Client: This site mixes aromatic and aliphatic side chains with exposed backbone and charged groups. How does a nanobody cover the greasy parts while satisfying the polar ones?

The target is a bacterial GIY-YIG nuclease family protein: MKEHRYFVYILTNAGRTVLYTGVTNDLARRLQEHAGGTHDGFTKKYRVRHLLYYEEFGWIQEAIAREKQIKSWPRRRKEALVGSVNPGWVFLEGSFRNVIPGDKP

The starting nanobody is: DVQLVESGGGLVQAGGSLRLSCAASGFTVRSSYMYWGRQAPGKGREWVSFIIPGLGATAYASSVKGRFTISRDNAKNTLYLQMNNLKPEDTALYYCAKVSISNGDIKKSWGQGTQVTVSS

Predicted starting complex, target first:
Amino acid sequence: MKEHRYFVYILTNAGRTVLYTGVTNDLARRLQEHAGGTHDGFTKKYRVRHLLYYEEFGWIQEAIAREKQIKSWPRRRKEALVGSVNPGWVFLEGSFRNVIPGDKP
Amino acid sequence: DVQLVESGGGLVQAGGSLRLSCAASGFTVRSSYMYWGRQAPGKGREWVSFIIPGLGATAYASSVKGRFTISRDNAKNTLYLQMNNLKPEDTALYYCAKVSISNGDIKKSWGQGTQVTVSS
Repeated sequence: MKEHRYFVYILTNAGRTVLYTGVTNDLARRLQEHAGGTHDGFTKKYRVRHLLYYEEFGWIQEAIAREKQIKSWPRRRKEALVGSVNPGWVFLEGSFRNVIPGDKP
Repeated sequence: DVQLVESGGGLVQAGGSLRLSCAASGFTVRSSYMYWGRQAPGKGREWVSFIIPGLGATAYASSVKGRFTISRDNAKNTLYLQMNNLKPEDTALYYCAKVSISNGDIKKSWGQGTQVTVSS
């Protein structure tokens, strides 16, 4: 049975000086796109590709509303959210590196 | 009611292993941010490891990376911490915790802890 899952996520650069909020239905693929610099100009220009945080939703409308809410926050509030969940500001994309679209078993 | 009950602590020699369990009730582990933390005598509390809802991305504090493994059994609604190559510095009260995020509200709950003592 196919389940619809949506993710709101927060990325940063290596220096943790820039925060980017996005939404997707396939977080692993989206992280691969950000790592390759092919997704959008902002994340490519500022090398924003490291995952700090994500939330999962069953409904796209909830994910979109949450993304807009987070994007509207000043940086300090985004930092508080990240720090509450990821106190070490550890880059999480490594958990997804072995899930590459197109790989044959 | 949210409850978190840790178990599996004890006395172990350096280089040994322990597996901690955190039995959860009143919520679903798969749908929660789940954590292991510890507090050593005379030191502040520190985070050890966490696992994120759904996809289950994991993270580890640098002091334990490569030695500790966080996992969950969603059917048993239980969180685990496999601790290998234990060092005297790992001696602490270990507790699990959850963080709930709802409409921008952040709520933390944690258990009473289980003591791990590593002798040299």

Consultant: Every structure and binding effect here is predicted, not measured. Initially, the binder's CDR2 lies against target Y54 and F96, CDR1 meets target V85, and CDR3 reaches target L81 and S84. Each variant is compared with the template, the best design so far.

Client: Binder I106 rests on target L81 and S84. What does I106S do?

Consultant: Predicted binding is essentially unchanged, so the template stays. Serine hydrogen-bonds to target S84, perhaps offsetting the lost packing.

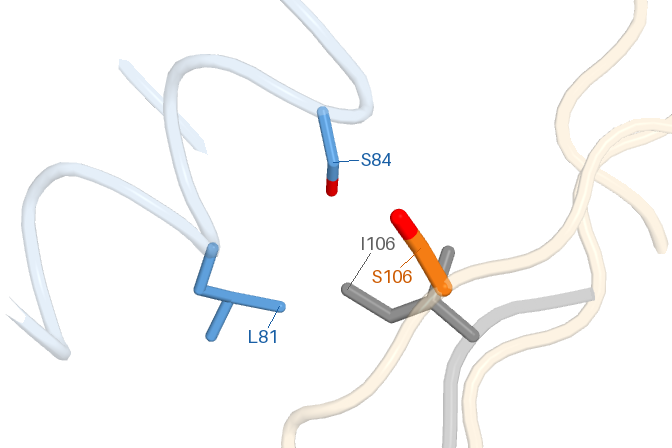
I106S beside target L81 and S84, with the old side chain gray, the new one orange and target residues blue. The close-ups each come from a single predicted structure, whose polar contacts are dashed; the text follows the consensus of the predictions, so the two can differ.

Client: And F50N? That CDR2 ring lies against target N86, P87 and L92.

Consultant: It ranks worse, with no reliable pose. Asparagine may be too polar to replace the ring there.

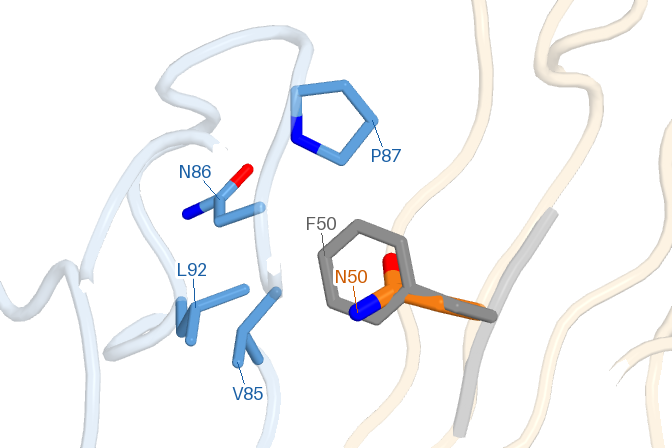
F50N overlaid on the earlier pose, near target V85, N86, P87 and L92.

Client: Y33R/F50L/V99N changes that ring too. Binder Y33 touches target V85 and hydrogen-bonds to the target's Y54 backbone, while binder V99 grazes target S84.

Consultant: Computed binding goes down sharply. The placement is uncertain, and no single mutation can be blamed.

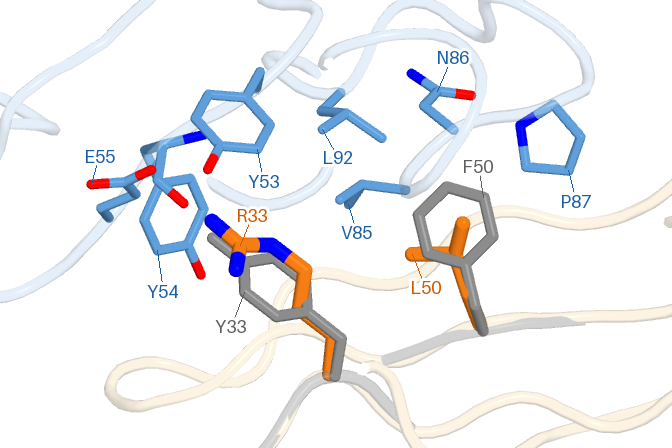
Y33R/F50L overlaid on the earlier pose, near target Y54, V85 and L92.

Client: What about G54N/V99Q/G104T? The original residues only brush target E56, S84 and R66, respectively.

Consultant: Predicted binding is greatly reduced, without a dependable pose. Such faint contacts don't explain it, though the glycines might permit loop shapes that these replacements hinder.

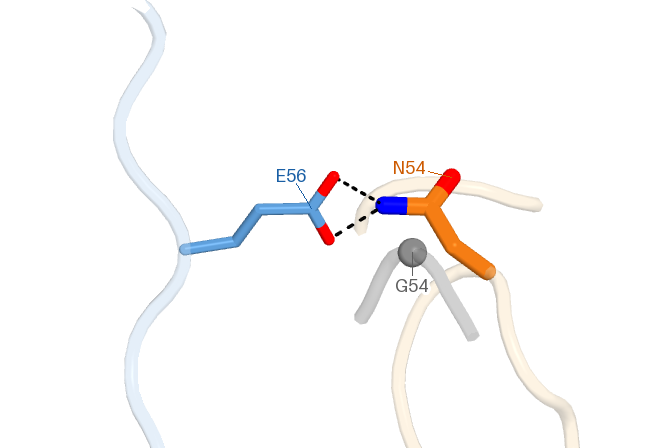
G54N beside target E56.

Client: Y33F/Y35N/F50G alters binder Y33 and F50 again, plus Y35, which touches target V85 and hydrogen-bonds to its backbone. How does it fare?

Consultant: It ranks worse and cannot be placed reliably. Losing aromatic bulk may matter, but the effects are inseparable.

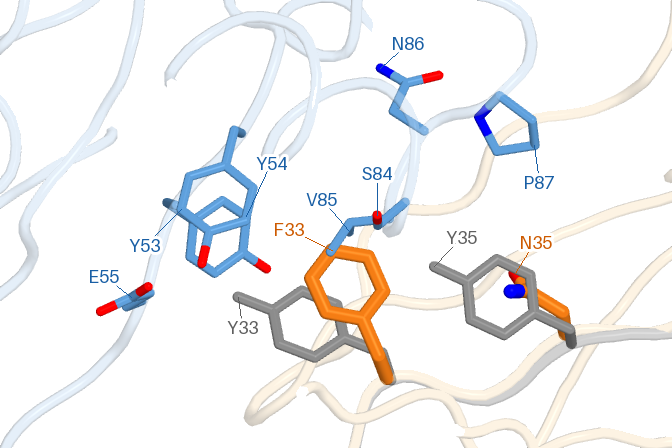
Y33F/Y35N overlaid on the earlier pose, near target Y54 and V85.

Client: Suppose F50T alone replaces the ring against target N86, P87 and L92?

Consultant: Predicted binding is greatly improved, and this becomes the template. Threonine contacts target V85 and hydrogen-bonds to its backbone, roles that binder Y35 gives up. Binder V99 also reaches target V85, and binder N103 hydrogen-bonds to target Q69. Unlike asparagine, threonine offers a hydroxyl beside a methyl, which plausibly suits exposed backbone next to a valine.

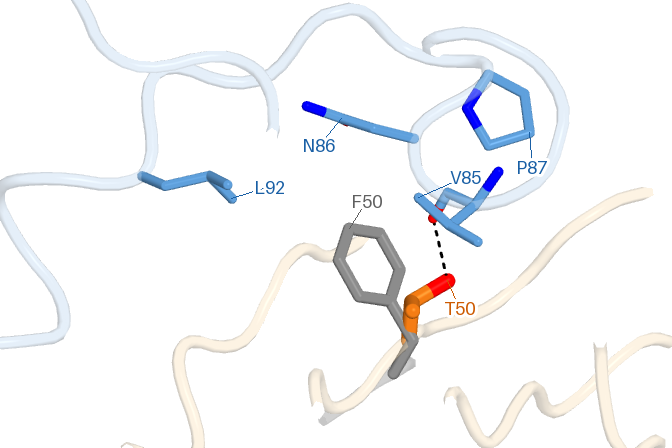
F50T with target V85, N86, P87 and L92.

Client: Now G54R/L55I/A57K. Binder G54 skims target R5 and E56, and binder L55 contacts target F7, L27, Y54 and F96. Binder A57 sits against target Y54 and F96, its backbone bonded to that tyrosine.

Consultant: The modelled interface deteriorates badly, leaving no trustworthy pose. Lysine in alanine's hydrophobic niche is one possible cause.

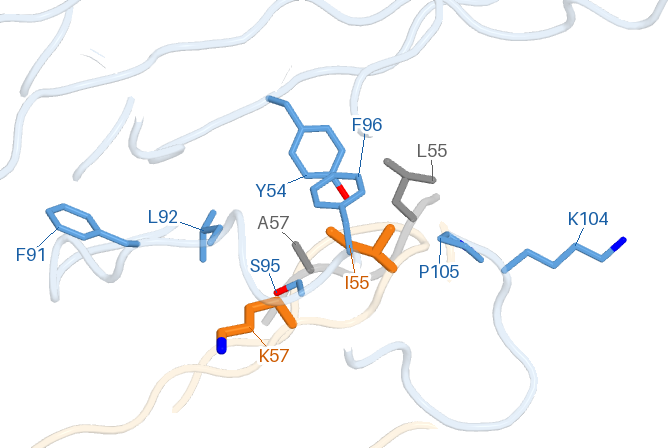
L55I/A57K near target Y54, L92 and F96.

Client: And Y33P? The tyrosine now leans on target Y53 and V85, hydrogen-bonding to target Y53 and the Y54 backbone.

Consultant: It ranks better and is carried forward. Proline keeps only the target V85 contact, but the backbones of binder I52 and L55 gain hydrogen bonds to target Y54, and binder A57 reaches target L92. The benefit may be indirect, through better seating of CDR2.

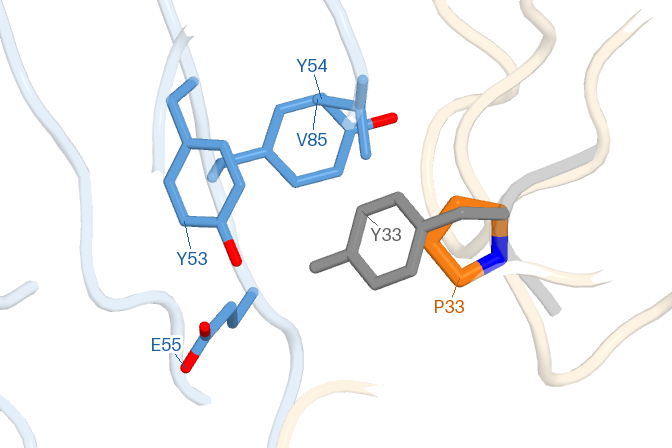
Y33P with target Y53, Y54 and V85.

Client: Binder L55 nestles against target F7, L27 and F96. What happens with L55Q?

Consultant: Computed binding goes down steeply. Glutamine touches target F7, Y54 and F96 but misses L27, and binder positions 52 and 55 lose their backbone bonds to target Y54. An amide is probably costly to bury in this greasy patch.

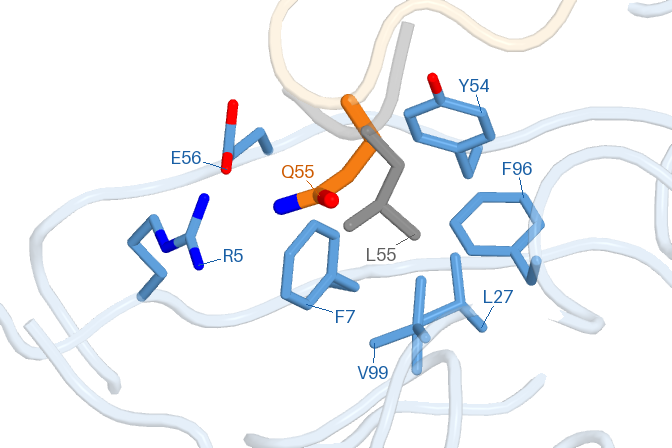
L55Q among target F7, L27, Y54 and F96.

Client: What about V99I, where the binder's valine meets target V85?

Consultant: It ranks about level and isn't kept. Isoleucine makes the same contact, so the extra carbon apparently adds little.

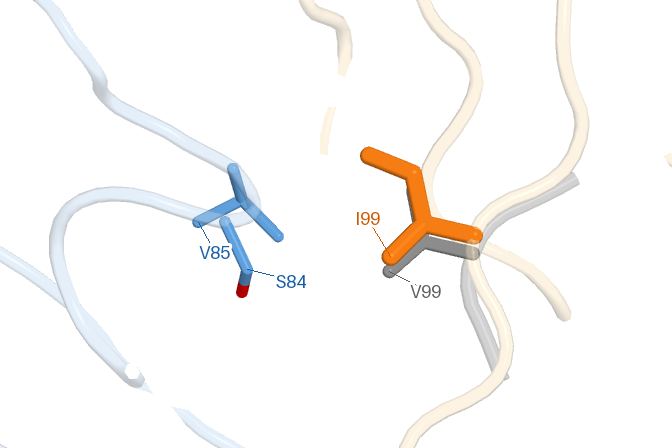
V99I beside target S84 and V85.

Client: And A57W? The alanine adjoins target Y54, L92 and F96.

Consultant: That ranks far worse, with no credible placement. Tryptophan probably cannot fit where the binder's backbone approaches target Y54 so closely.

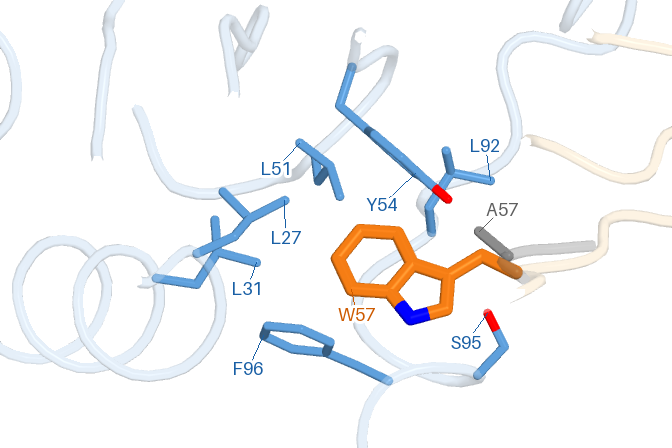
A57W among target Y54, L92 and F96.

Client: Binder I106 now covers target A80, L81 and S84. Does I106V matter?

Consultant: Predicted binding is effectively unchanged, and the template stands. Valine retains only target S84. As with serine, the wider packing seems dispensable.

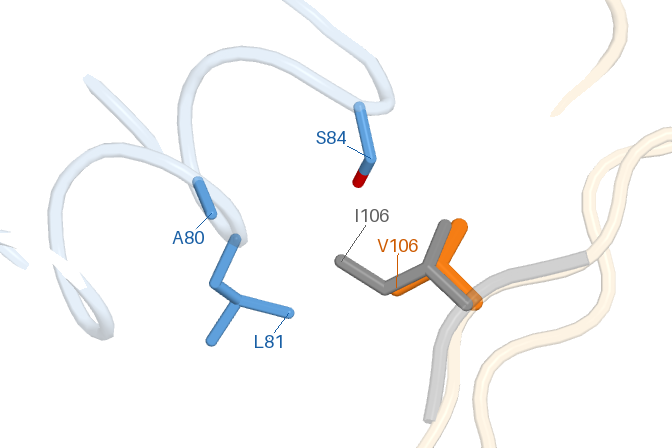
I106V with target A80, L81 and S84.

Client: How about L55I by itself, at the leucine touching target F7, L27 and F96?

Consultant: The modelled interface deteriorates. Isoleucine reaches only target F96, binder A57 loses target L92 and F96, and some backbone bonds to target Y54 disappear. Branching near the backbone may unseat the loop in this template.

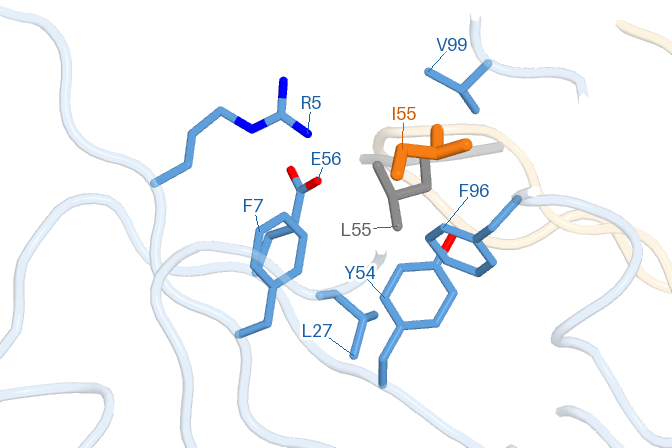
L55I among target F7, L27, Y54 and F96.

Client: Consider P53V/G56N/I106L. Binder P53 and G56 bond through their backbones to target Y54, while binder I106 lies along target A80, L81 and S84.

Consultant: Predicted binding is strongly reduced, and the pose is unresolved. Replacing proline and glycine could distort the CDR2 turn, although no mutation is isolated.

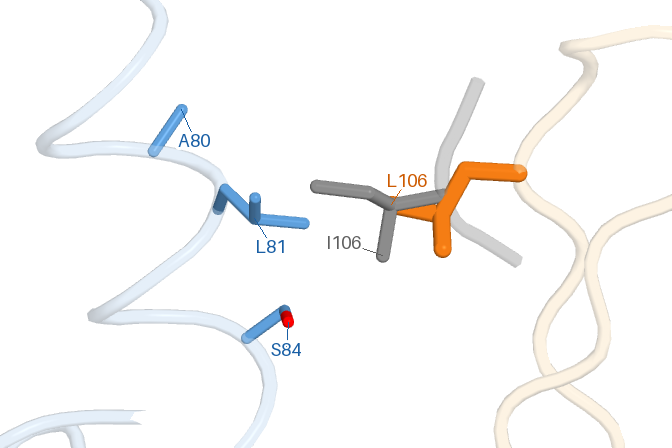
I106L overlaid on the earlier pose, near target A80, L81 and S84.

Client: Binder T58 makes a backbone hydrogen bond to target S95. What does T58D give?

Consultant: Computed binding goes down. That bond survives, but binder A57 loses target L92, and binder K108 loses its bond to the target's S84 backbone. The local contact doesn't explain the decline.

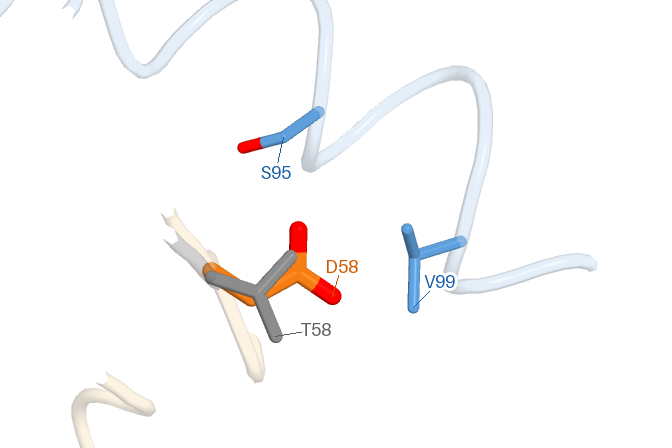
T58D beside target S95 and V99.

Client: And P33Y/I52F/G104D? Binder P33 touches target V85, binder I52 contacts and backbone-bonds to target Y54, and binder G104 just grazes target R66, Q69, W73 and R77.

Consultant: The modelled interface improves, making this the template. The restored tyrosine contacts target Y53 and V85 and bonds to the target's Y54 backbone. Phenylalanine spans target Y53, Y54, V85 and L92, while aspartate forms a salt bridge with target R77. Binder R30 also pairs with target D103. Broader packing and complementary charge may both help, but no mutation earns the credit alone.

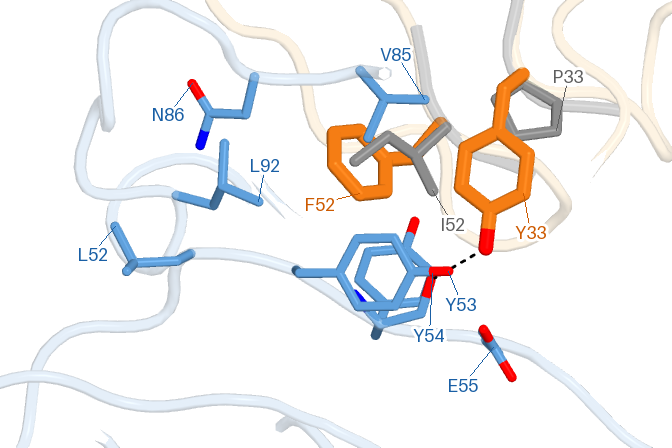
I52F/P33Y with target Y53, Y54, V85 and L92.

Client: Binder L55 still touches target F7, L27 and F96, with its backbone now bonded to target E56. What about L55V?

Consultant: It ranks about the same, so leucine stays. Valine touches only target F96, as isoleucine does. This template may depend less on position 55, or the smaller branched residue may fit more easily.

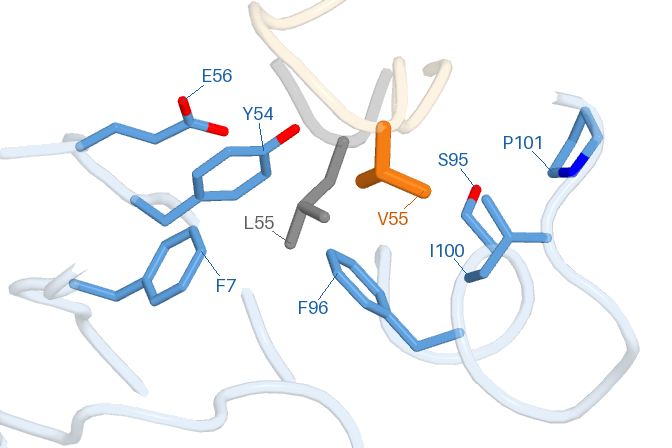
L55V near target F7, Y54, E56 and F96.

Client: How does R30H/G54Y/D104W fare? Binder R30 and D104 form salt bridges with target D103 and R77, respectively, and binder G54 hardly reaches target E56 and D103.

Consultant: Computed binding holds roughly steady, and the template remains. Histidine has no stable contact, tyrosine lies against target R5 and E56, and tryptophan covers target W73 and R77, with a backbone bond to the latter. New packing may compensate for the lost salt bridges.

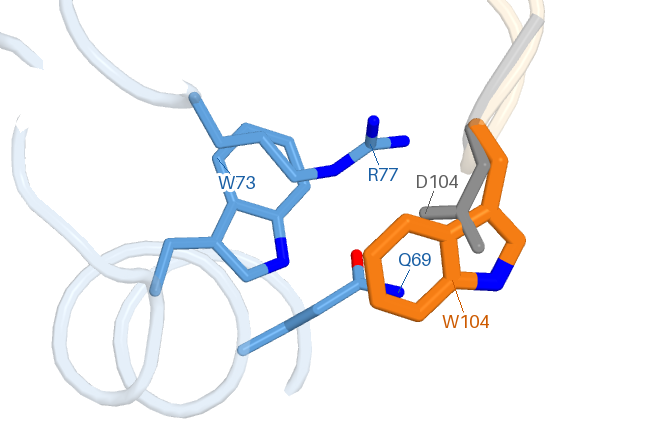
D104W with target Q69, W73 and R77.

Client: And N103Q? The binder's asparagine bonds through its backbone to target R66.

Consultant: Predicted binding is about unchanged, so it isn't adopted. Glutamine contacts target Q69 and bonds to it through the backbone, apparently an even trade.

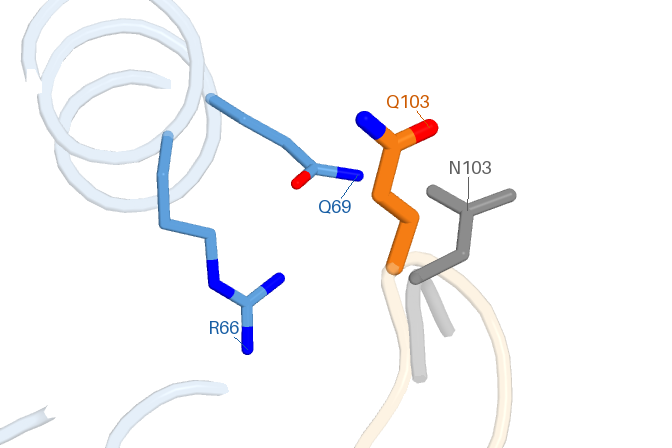
N103Q beside target R66 and Q69.

Client: Which design comes out best overall?

Consultant: The one carrying F50T/I52F/G104D, with binder Y33 restored. It ranks far better than the start, and its interface is confidently predicted.

Its sequence is: DVQLVESGGGLVQAGGSLRLSCAASGFTVRSSYMYWGRQAPGKGREWVSTIFPGLGATAYASSVKGRFTISRDNAKNTLYLQMNNLKPEDTALYYCAKVSISNDDIKKSWGQGTQVTVSS

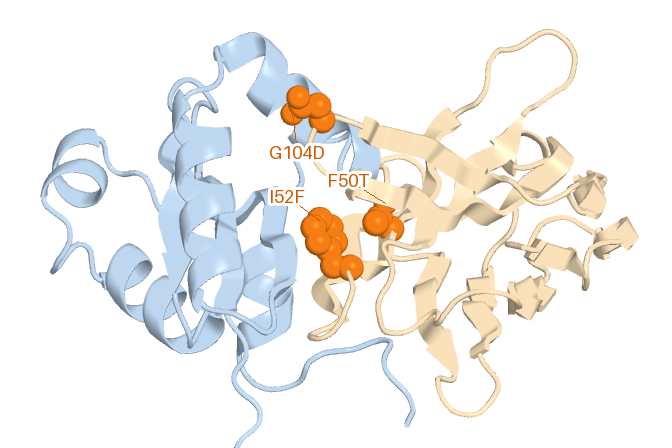
The whole final complex, with the target pale blue, the binder pale orange and side chains that differ from the start as orange spheres.

Client: So what does this target want from a binder?

Consultant: The predictions favor a closely seated CDR2, with the backbones of binder P53, G56 and A57 bonded to target Y54. The clearest single gain is threonine at binder position 50, against target V85. Position 57 appears to need a small side chain, and 55 a hydrophobic one, with leucine covering target F7, L27 and F96 and valine tolerated in the final template.

Around that core, the favored design has phenylalanine at binder position 52, tyrosine at 33 and aspartate at 104, though these are supported only as a group, and proline also serves at 33. Binder W47 and I101 add packing but are never varied. Binder positions 99, 103 and 106 accept some modest changes without predicted gain.

The predictions argue against asparagine at binder position 50, glutamine or isoleucine at 55, bulk at 57 and aspartate at 58, and they suggest caution in replacing the proline and glycines of the CDR2 turn.